The target was the thioredoxin domain of Caenorhabditis elegans thioredoxin domain-containing protein 9. The site was a patch of loops and neighboring helices, mixing hydrophobic side chains, charges and exposed backbone. The binder was a nanobody, numbered sequentially along its chain, as was the target.

Target sequence: YEEVADEKEFFEATKKSDKVVCLFYLPGNFRCKIVDKHFEILARKHVGTRFIHVNAEKVHFLTTRLNIRVIPSIAIVVKQQTVDYIRGFDELGGKDEFTTETMENRLARSEV

Starting nanobody: QVQLVESGGGLVQAGGSLRLSCAASESISNIRTMGWFRQAPGPEREFVATIRWSDGSTYYRNSVKGRFTISRDNAKNTVYLQMNNMKPEDTAVYYCAALILIPSRSDEYYYYWGQGTQVTVSS

Backbone model:
Amino acid sequence: YEEVADEKEFFEATKKSDKVVCLFYLPGNFRCKIVDKHFEILARKHVGTRFIHVNAEKVHFLTTRLNIRVIPSIAIVVKQQTVDYIRGFDELGGKDEFTTETMENRLARSEV
Amino acid sequence: QVQLVESGGGLVQAGGSLRLSCAASESISNIRTMGWFRQAPGPEREFVATIRWSDGSTYYRNSVKGRFTISRDNAKNTVYLQMNNMKPEDTAVYYCAALILIPSRSDEYYYYWGQGTQVTVSS
């Protein structure tokens, strides 16, 4: 589970891996930290999927292009195409408390 | 409800200057970032400049560095864009944007956009 610093690193990651899961975060946001904990686990389990996170404040061109409207948001990129988004926690139960398995099952809709 | 109101757009000759203003509605206390984006014919909306509300850190698109200056007035929830040495390629609709924490949607930040103001740079 790795940080990308800017838009260039984001696009390089999507070129190097067929399956990328990217968290758009803000430093200090508690819900983003919850996602970080789940993604640390899932990155070790799903070795064929590259898990990354990026500070949304450093990638304004990317957040605009991908139509990121809420933080935290998760973009799922397969073969350099964004195929799905998880926007906030509404699809994860709408609460801070959800299992790593709940996140894993939601990501599996896109085979990541 | 969050409202962003842009002002200061208009027609300017190349090499001239313009100053844009954007005020957030008076009820907003949780701004993370405000800034300016623009949309010219053809390409999608593009980043111009942002300012972080907590510490005043600024970020600029490379093509406007040294020509444009973003600033803020915390007391008025207002962001400004001073545009100097303007070029015809700066012609666009300029949108104010804000990243705001909504209290009823705890711990999630939302992007809000203004209506846009036309800026035209004649040669």
């Amino acid at each position: 589970y790795e940080e990308v610093a800017d838009e260039k690193e984001f696009f390089e990651a999507t070129k190097k891996s067929d399956k990328v899961v990217c968290l758009f975060y803000l430093p200090g946001n508690f819900r983003c930290k919850i996602v970080d904990k789940h993604f640390e686990i899932l990155a070790r389990k799903h070795v064929g999927t590259r898990f990354i996170h990026v500070n949304a404040e450093k990638v304004h061109f990317l957040t605009t292009r991908l139509n990121i409207r809420v933080i935290p948001s998760i973009a799922i990129v397969v073969k350099q195409q964004t195929v799905d988004y998880i926007r906030g926690f509404d699809e994860l139960g709408g609460k801070d408390e959800f299992t790593t398995e709940t996140m894993e099952n939601r990501l599996a809709r896109s085979e990541v | 409800q969050v409202q962003l109101v842009e002002s200061g757009g208009g027609l300017v000759q190349a090499g001239g200057s313009l100053r844009l203003s954007c005020a957030a509605s008076e009820s907003i206390s949780n701004i993370r970032t405000m800034g300016w984006f623009r949309q010219a014919p053809g390409p999608e909306r593009e980043f111009v400049a942002t300012i972080r509300w907590s510490d005043g850190s600024t970020y600029y698109r490379n093509s406007v560095k040294g020509r444009f200056t973003i600033s803020r007035d915390n007391a008025k929830n207002t962001v400004y864009l001073q545009m100097n040495n303007m070029k015809p390629e700066d012609t666009a609709v300029y949108y104010c944007a804000a990243l705001i924490l909504i209290p009823s949607r705890s711990d999630e930040y939302y992007y809000y956009w203004g209506q846009g103001t036309q800026v035209t740079v004649s040669s």

In the starting model, CDR3 ran along the target's R69–I71 backbone and reached its R31 and D90. CDR1 and CDR2 converged on the target's E57, and framework phenylalanines flanked its H60. All structures and binding effects here were computed, and only experiments could confirm them.

Each mutant was compared with the template, the best design up to that point. Replacements always refer to the nanobody.

## Mutant 1: S106P/Y110E

In CDR3, S106 grazed the target's R31, and Y110 rested against its V70. Predicted affinity increased, and this mutant became the template. P106 lay against R31 and hydrogen-bonded to it through its own backbone, while E110 only brushed the target's R69 and V70. Proline may have stiffened the loop, and glutamate may have suited the nearby arginine, but their contributions could not be separated.

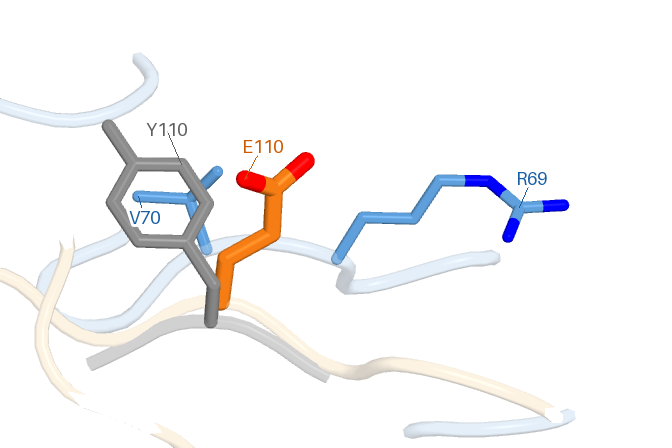
Y110E beside the target's R69 and V70, with the old side chain gray, the new one orange and target residues blue. Only one of the repeated predictions is pictured each time, with dashes for its possible hydrogen bonds; only those that persist from model to model count as bonds in the text.

## Mutant 2: D107Q/Y109T

D107 hydrogen-bonded to the target's N29 and F30, while Y109 touched its L26 and paired backbones with its I71. Predicted affinity decreased sharply, and the nanobody could not be reliably placed. Threonine may have been too small to cover L26, or glutamine too long for its position.

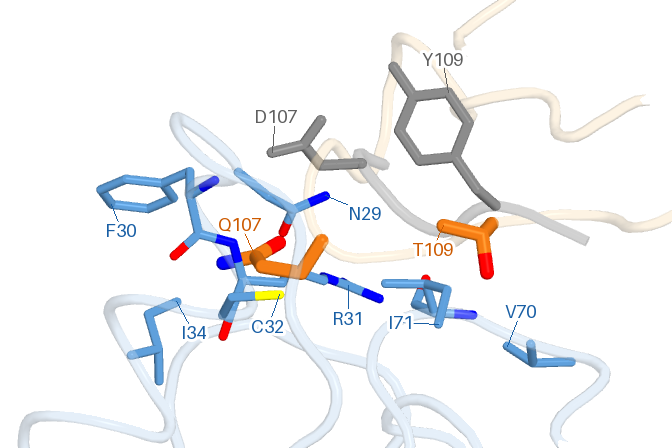
D107Q/Y109T laid onto the earlier pose, near the target's N29, F30 and I71.

## Mutant 3: T33K/E108I

T33, in CDR1, skimmed the target's E57. E108 formed a salt bridge with the target's R31, touched its G88 and hydrogen-bonded to its F89 backbone. The pair was predicted to diminish binding greatly, leaving no dependable model. Isoleucine can make neither polar interaction, a plausible cause, although lysine might also have crowded the interface.

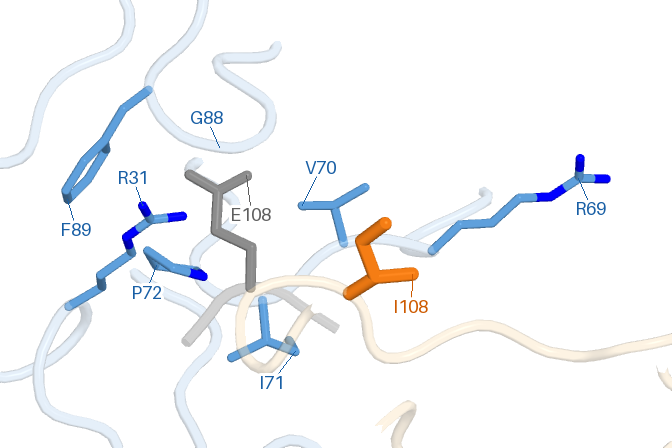
E108I among the target's R31, G88 and F89.

## Mutant 4: Y109V/Y111A

These CDR3 tyrosines paired backbones with the target's I71 and R69, respectively, with Y109 also contacting its L26 and Y111 its I68. Predicted affinity fell steeply, and the binding mode became uncertain. Valine and alanine can still make backbone hydrogen bonds, so the rings probably supplied packing that supported the pairing.

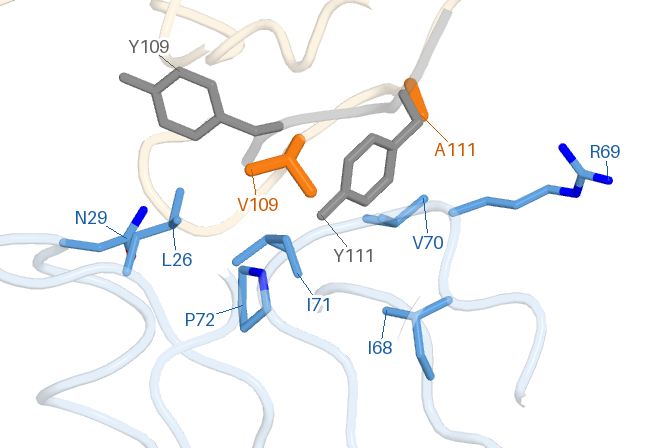
Y109V/Y111A laid onto the earlier pose, near the target's L26, I68, R69 and I71.

## Mutant 5: E108S/E110Y

E108 bridged the target's R31 and F89, whereas E110 hardly met its R69 and V70. A large decrease in affinity was predicted, with no convincing complex. Tyrosine at 110 had been accommodated in the starting design, so suspicion fell on the short, neutral serine.

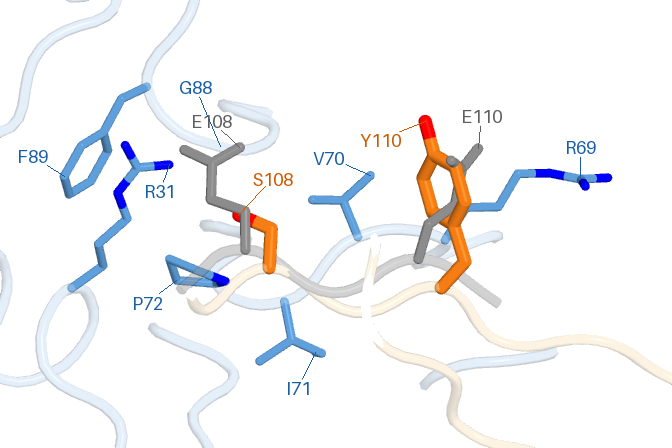
E108S/E110Y near the target's R31, R69, V70 and F89.

## Mutant 6: L99R/Y111L

L99, early in CDR3, sat against the target's L26 and I71, and Y111 against its I68 and R69. These replacements were predicted to diminish binding severely, and no clear orientation emerged. Arginine brought charge to a hydrophobic contact and leucine removed a broad ring, so either could have been responsible.

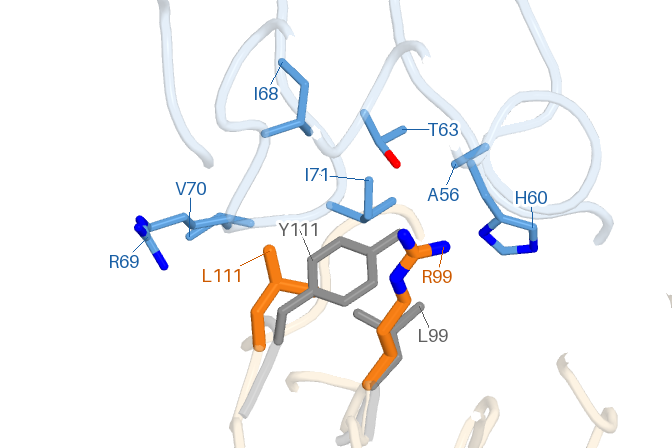
L99R/Y111L laid onto the earlier pose, near the target's H60, I68, R69 and I71.

## Mutant 7: R32K/Y111F

R32, in CDR1, touched the target's L26, hydrogen-bonded to its P27 backbone and formed a salt bridge with its E57. Y111 lay along the target's I68 and R69. Predicted affinity decreased greatly, and the placement was unreliable. Both replacements were conservative, and the contacts did not explain so large an effect.

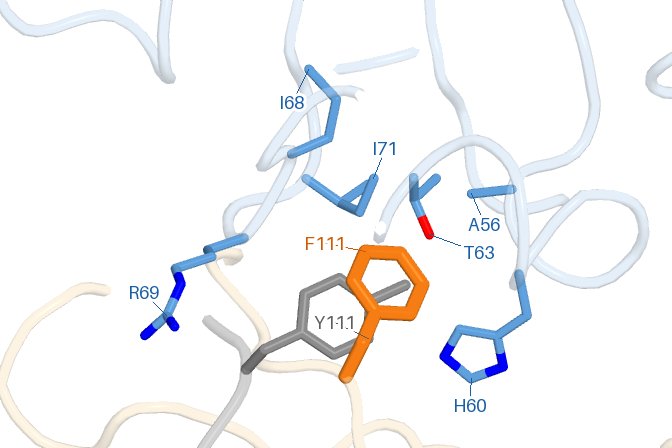
Y111F near the target's H60, I68 and R69.

## Mutant 8: R32Y/Y111W

Again R32 started against the target's L26, P27 and E57, and Y111 against its I68 and R69. The combination was predicted to boost binding greatly and became the template. Y32 kept the L26 contact and P27 hydrogen bond without the salt bridge. W111 kept the R69 pairing and exchanged I68 for the target's H60, while E110 settled against the target's V70. Broader aromatic packing was a likely reason, though neither replacement could be credited alone.

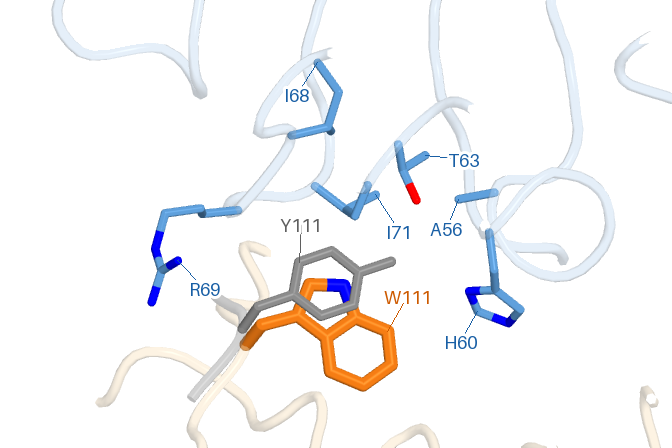
Y111W near the target's H60, I68 and R69.

## Mutant 9: Y32L/Y59R

Y32 engaged the target's L26 and P27, and Y59, in CDR2, lay across its E57 and K58. Predicted affinity dropped sharply, with no trustworthy pose. Leucine lacks a side-chain hydrogen-bond donor for P27, and arginine may have been repelled by K58.

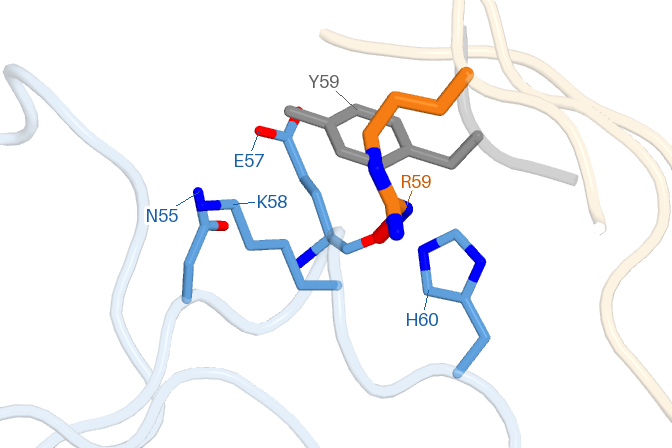
Y59R beside the target's E57 and K58.

## Mutant 10: S104G/D107S

S104, in CDR3, had no lasting target contact, while D107 bonded to the target's N29 through its backbone and to F30 through its side chain. Predicted affinity was essentially unchanged, so the template stayed. G104 remained clear of the target. S107 kept the N29 bond, lost F30 and touched the target's R31, suggesting that the carboxylate here was dispensable.

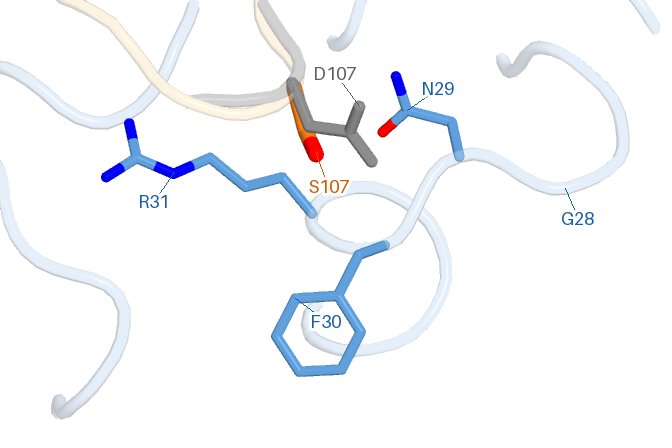
D107S beside the target's N29, F30 and R31.

## Mutant 11: Y32I/E108S

Y32 hydrogen-bonded to the target's P27 and touched its L26, while E108 held its R31 and F89. Together the replacements were predicted to diminish binding greatly, and the complex was poorly defined. Both side-chain hydrogen bonds to target backbone were probably lost, along with the salt bridge.

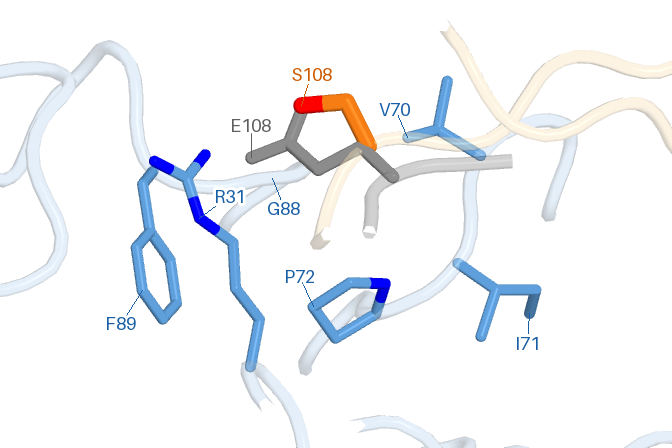
E108S laid onto the earlier pose, near the target's R31, G88 and F89.

## Mutant 12: D107N/E108G

These adjacent acids spanned the target's N29, F30, R31 and F89. Predicted affinity decreased steeply, without a credible pose. Since neutral serine had been tolerated at 107, the likelier cause was glycine, which removed the salt bridge and may have loosened the loop.

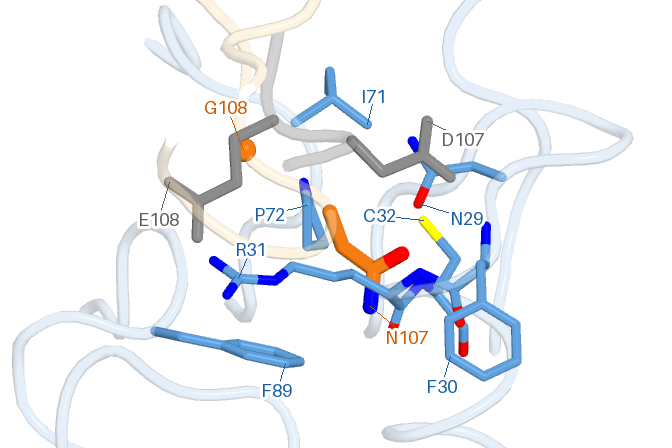
D107N/E108G laid onto the earlier pose, near the target's N29, F30, R31 and F89.

## Mutant 13: Y32R/E110L

Y32 met the target's L26 and P27, and E110 its V70. Predicted affinity decreased. R32 restored the salt bridge with the target's E57, and L110 moved onto its R69, but the nanobody's F37 and E108 lost packing against the target's H60 and R31, respectively. The regained salt bridge apparently could not offset the other changes.

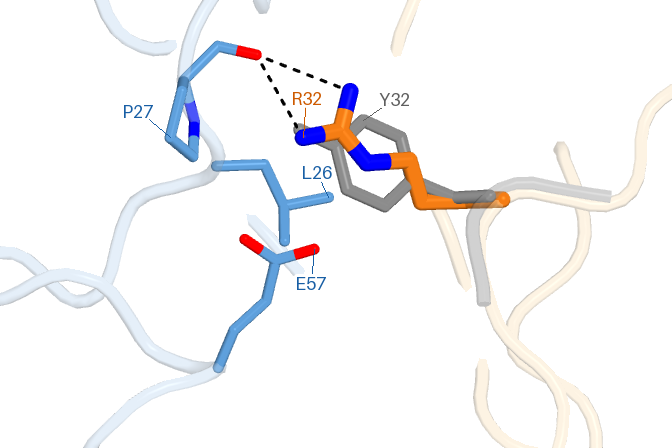
Y32R near the target's L26, P27 and E57.

## Mutant 14: Y59Q/E108V

Y59 covered the target's E57 and K58, and E108 linked its R31 and F89. This pair was predicted to diminish binding greatly. The nanobody shifted, with Q59 retaining only K58 and V108 just grazing the target's R69 and V70. The nanobody's F47 and T50 left the target's H60, despite new contacts elsewhere. Losing the glutamate may have let the interface slide.

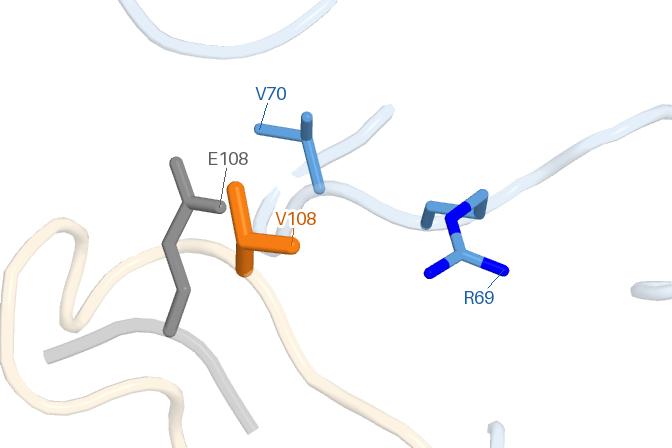
E108V near the target's R69 and V70, with the old binder laid onto the new pose.

## Mutant 15: Y59S/E108D

Y59 rested on the target's E57 and K58, while E108 reached its R31 and F89. Predicted affinity decreased greatly, and the pose was left in doubt. Aspartate kept the charge but may have been too short to reach both partners, although losing the tyrosine ring could also explain the result.

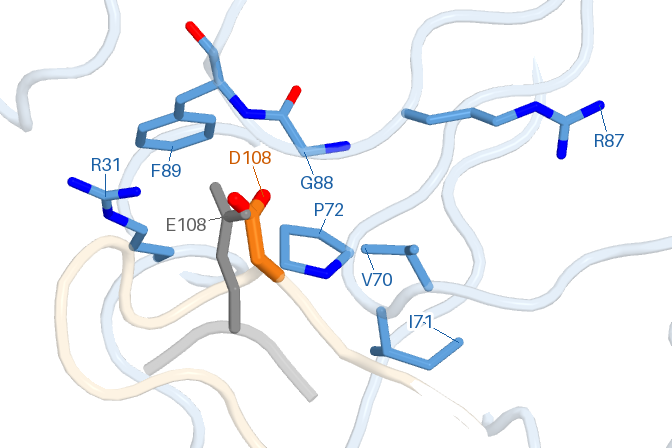
E108D laid onto the earlier pose, near the target's R31, G88 and F89.

## Mutant 16: Y59R/Y109T

Y59 contacted the target's E57 and K58, and Y109 its L26 and I71. A steep fall in affinity was predicted, with no settled binding mode. Each replacement had already appeared in an unfavorable pair, consistent with useful ring packing at either or both positions.

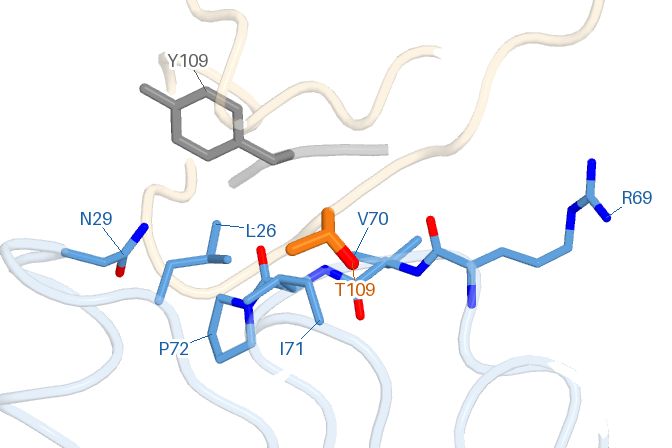
Y109T laid onto the earlier pose, near the target's L26 and I71.

## Mutant 17: L99Q/P106L

L99 nestled against the target's L26 and I71, and P106 against its R31. The mutant was predicted to diminish binding severely and could not be positioned with confidence. Glutamine probably suited the hydrophobic patch poorly, and leucine may have released the loop from proline's constraint.

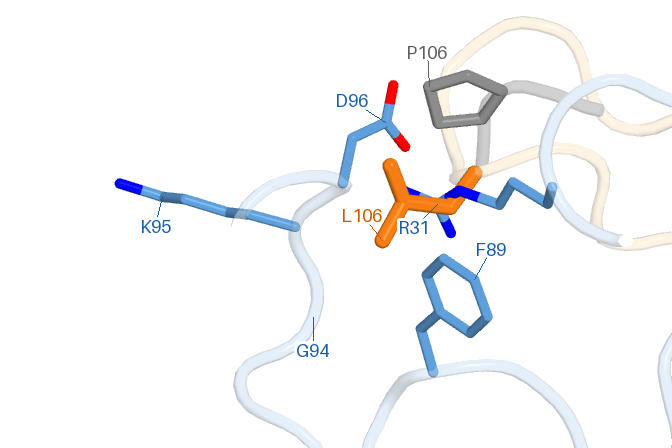
P106L laid onto the earlier pose, near the target's R31 and F89.

## Mutant 18: D107N/W111Y

D107 bonded to the target's N29 and F30, while W111 touched its H60 and paired backbones with its R69. Predicted affinity decreased sharply. N107 only skimmed the target's N29, R31 and I71. Y111 contacted the target's H60, T63, I68 and R69, but the backbone pairing was gone. CDR3 had apparently slipped, and either replacement could have caused it.

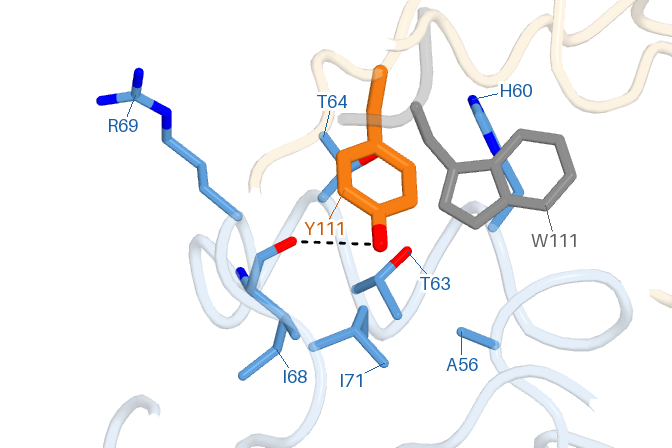
W111Y near the target's H60, T63, I68 and R69, with the old binder laid onto the new pose.

## What the target wants

The best design was mutant 8, carrying R32Y/S106P/Y110E/Y111W. Its predicted affinity was far above that of the starting nanobody, and its interface was modelled with moderate confidence.

Final nanobody: QVQLVESGGGLVQAGGSLRLSCAASESISNIYTMGWFRQAPGPEREFVATIRWSDGSTYYRNSVKGRFTISRDNAKNTVYLQMNNMKPEDTAVYYCAALILIPSRPDEYEWYWGQGTQVTVSS

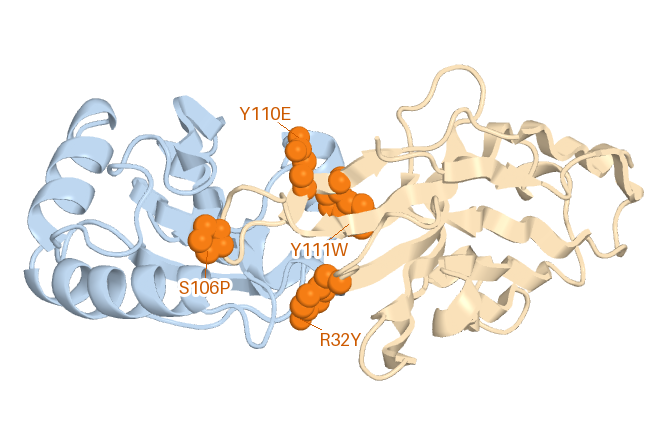
The final complex, with the target pale blue, the nanobody pale orange and side chains that differ from the start as orange spheres.

Replacements always came in pairs, so preferences at single positions remained inferences. The clearest pattern was glutamate at nanobody position 108, with the charge and length to reach the target's R31 and F89 backbone. Every mutant that replaced it fared much worse.

The predictions also favored large aromatics at 109 and 111, supporting backbone pairing with the target's I71 and R69, with tryptophan at 111 reaching its H60. They favored hydrophobic L99 against the target's L26 and I71, a ring with a hydrogen-bond donor at 32 for its L26 and P27, and tyrosine at 59 over its E57 and K58. P106 and E110 were favored together, while 104 and 107 tolerated glycine and serine. The nanobody's F37, F47 and T50 around the target's H60, and the salt bridges from R52 to the target's E57 and R105 to its D90, completed the interface but were never varied.

The predictions argued against shortening or neutralizing E108, shrinking the interface aromatics, and putting polar side chains at 99.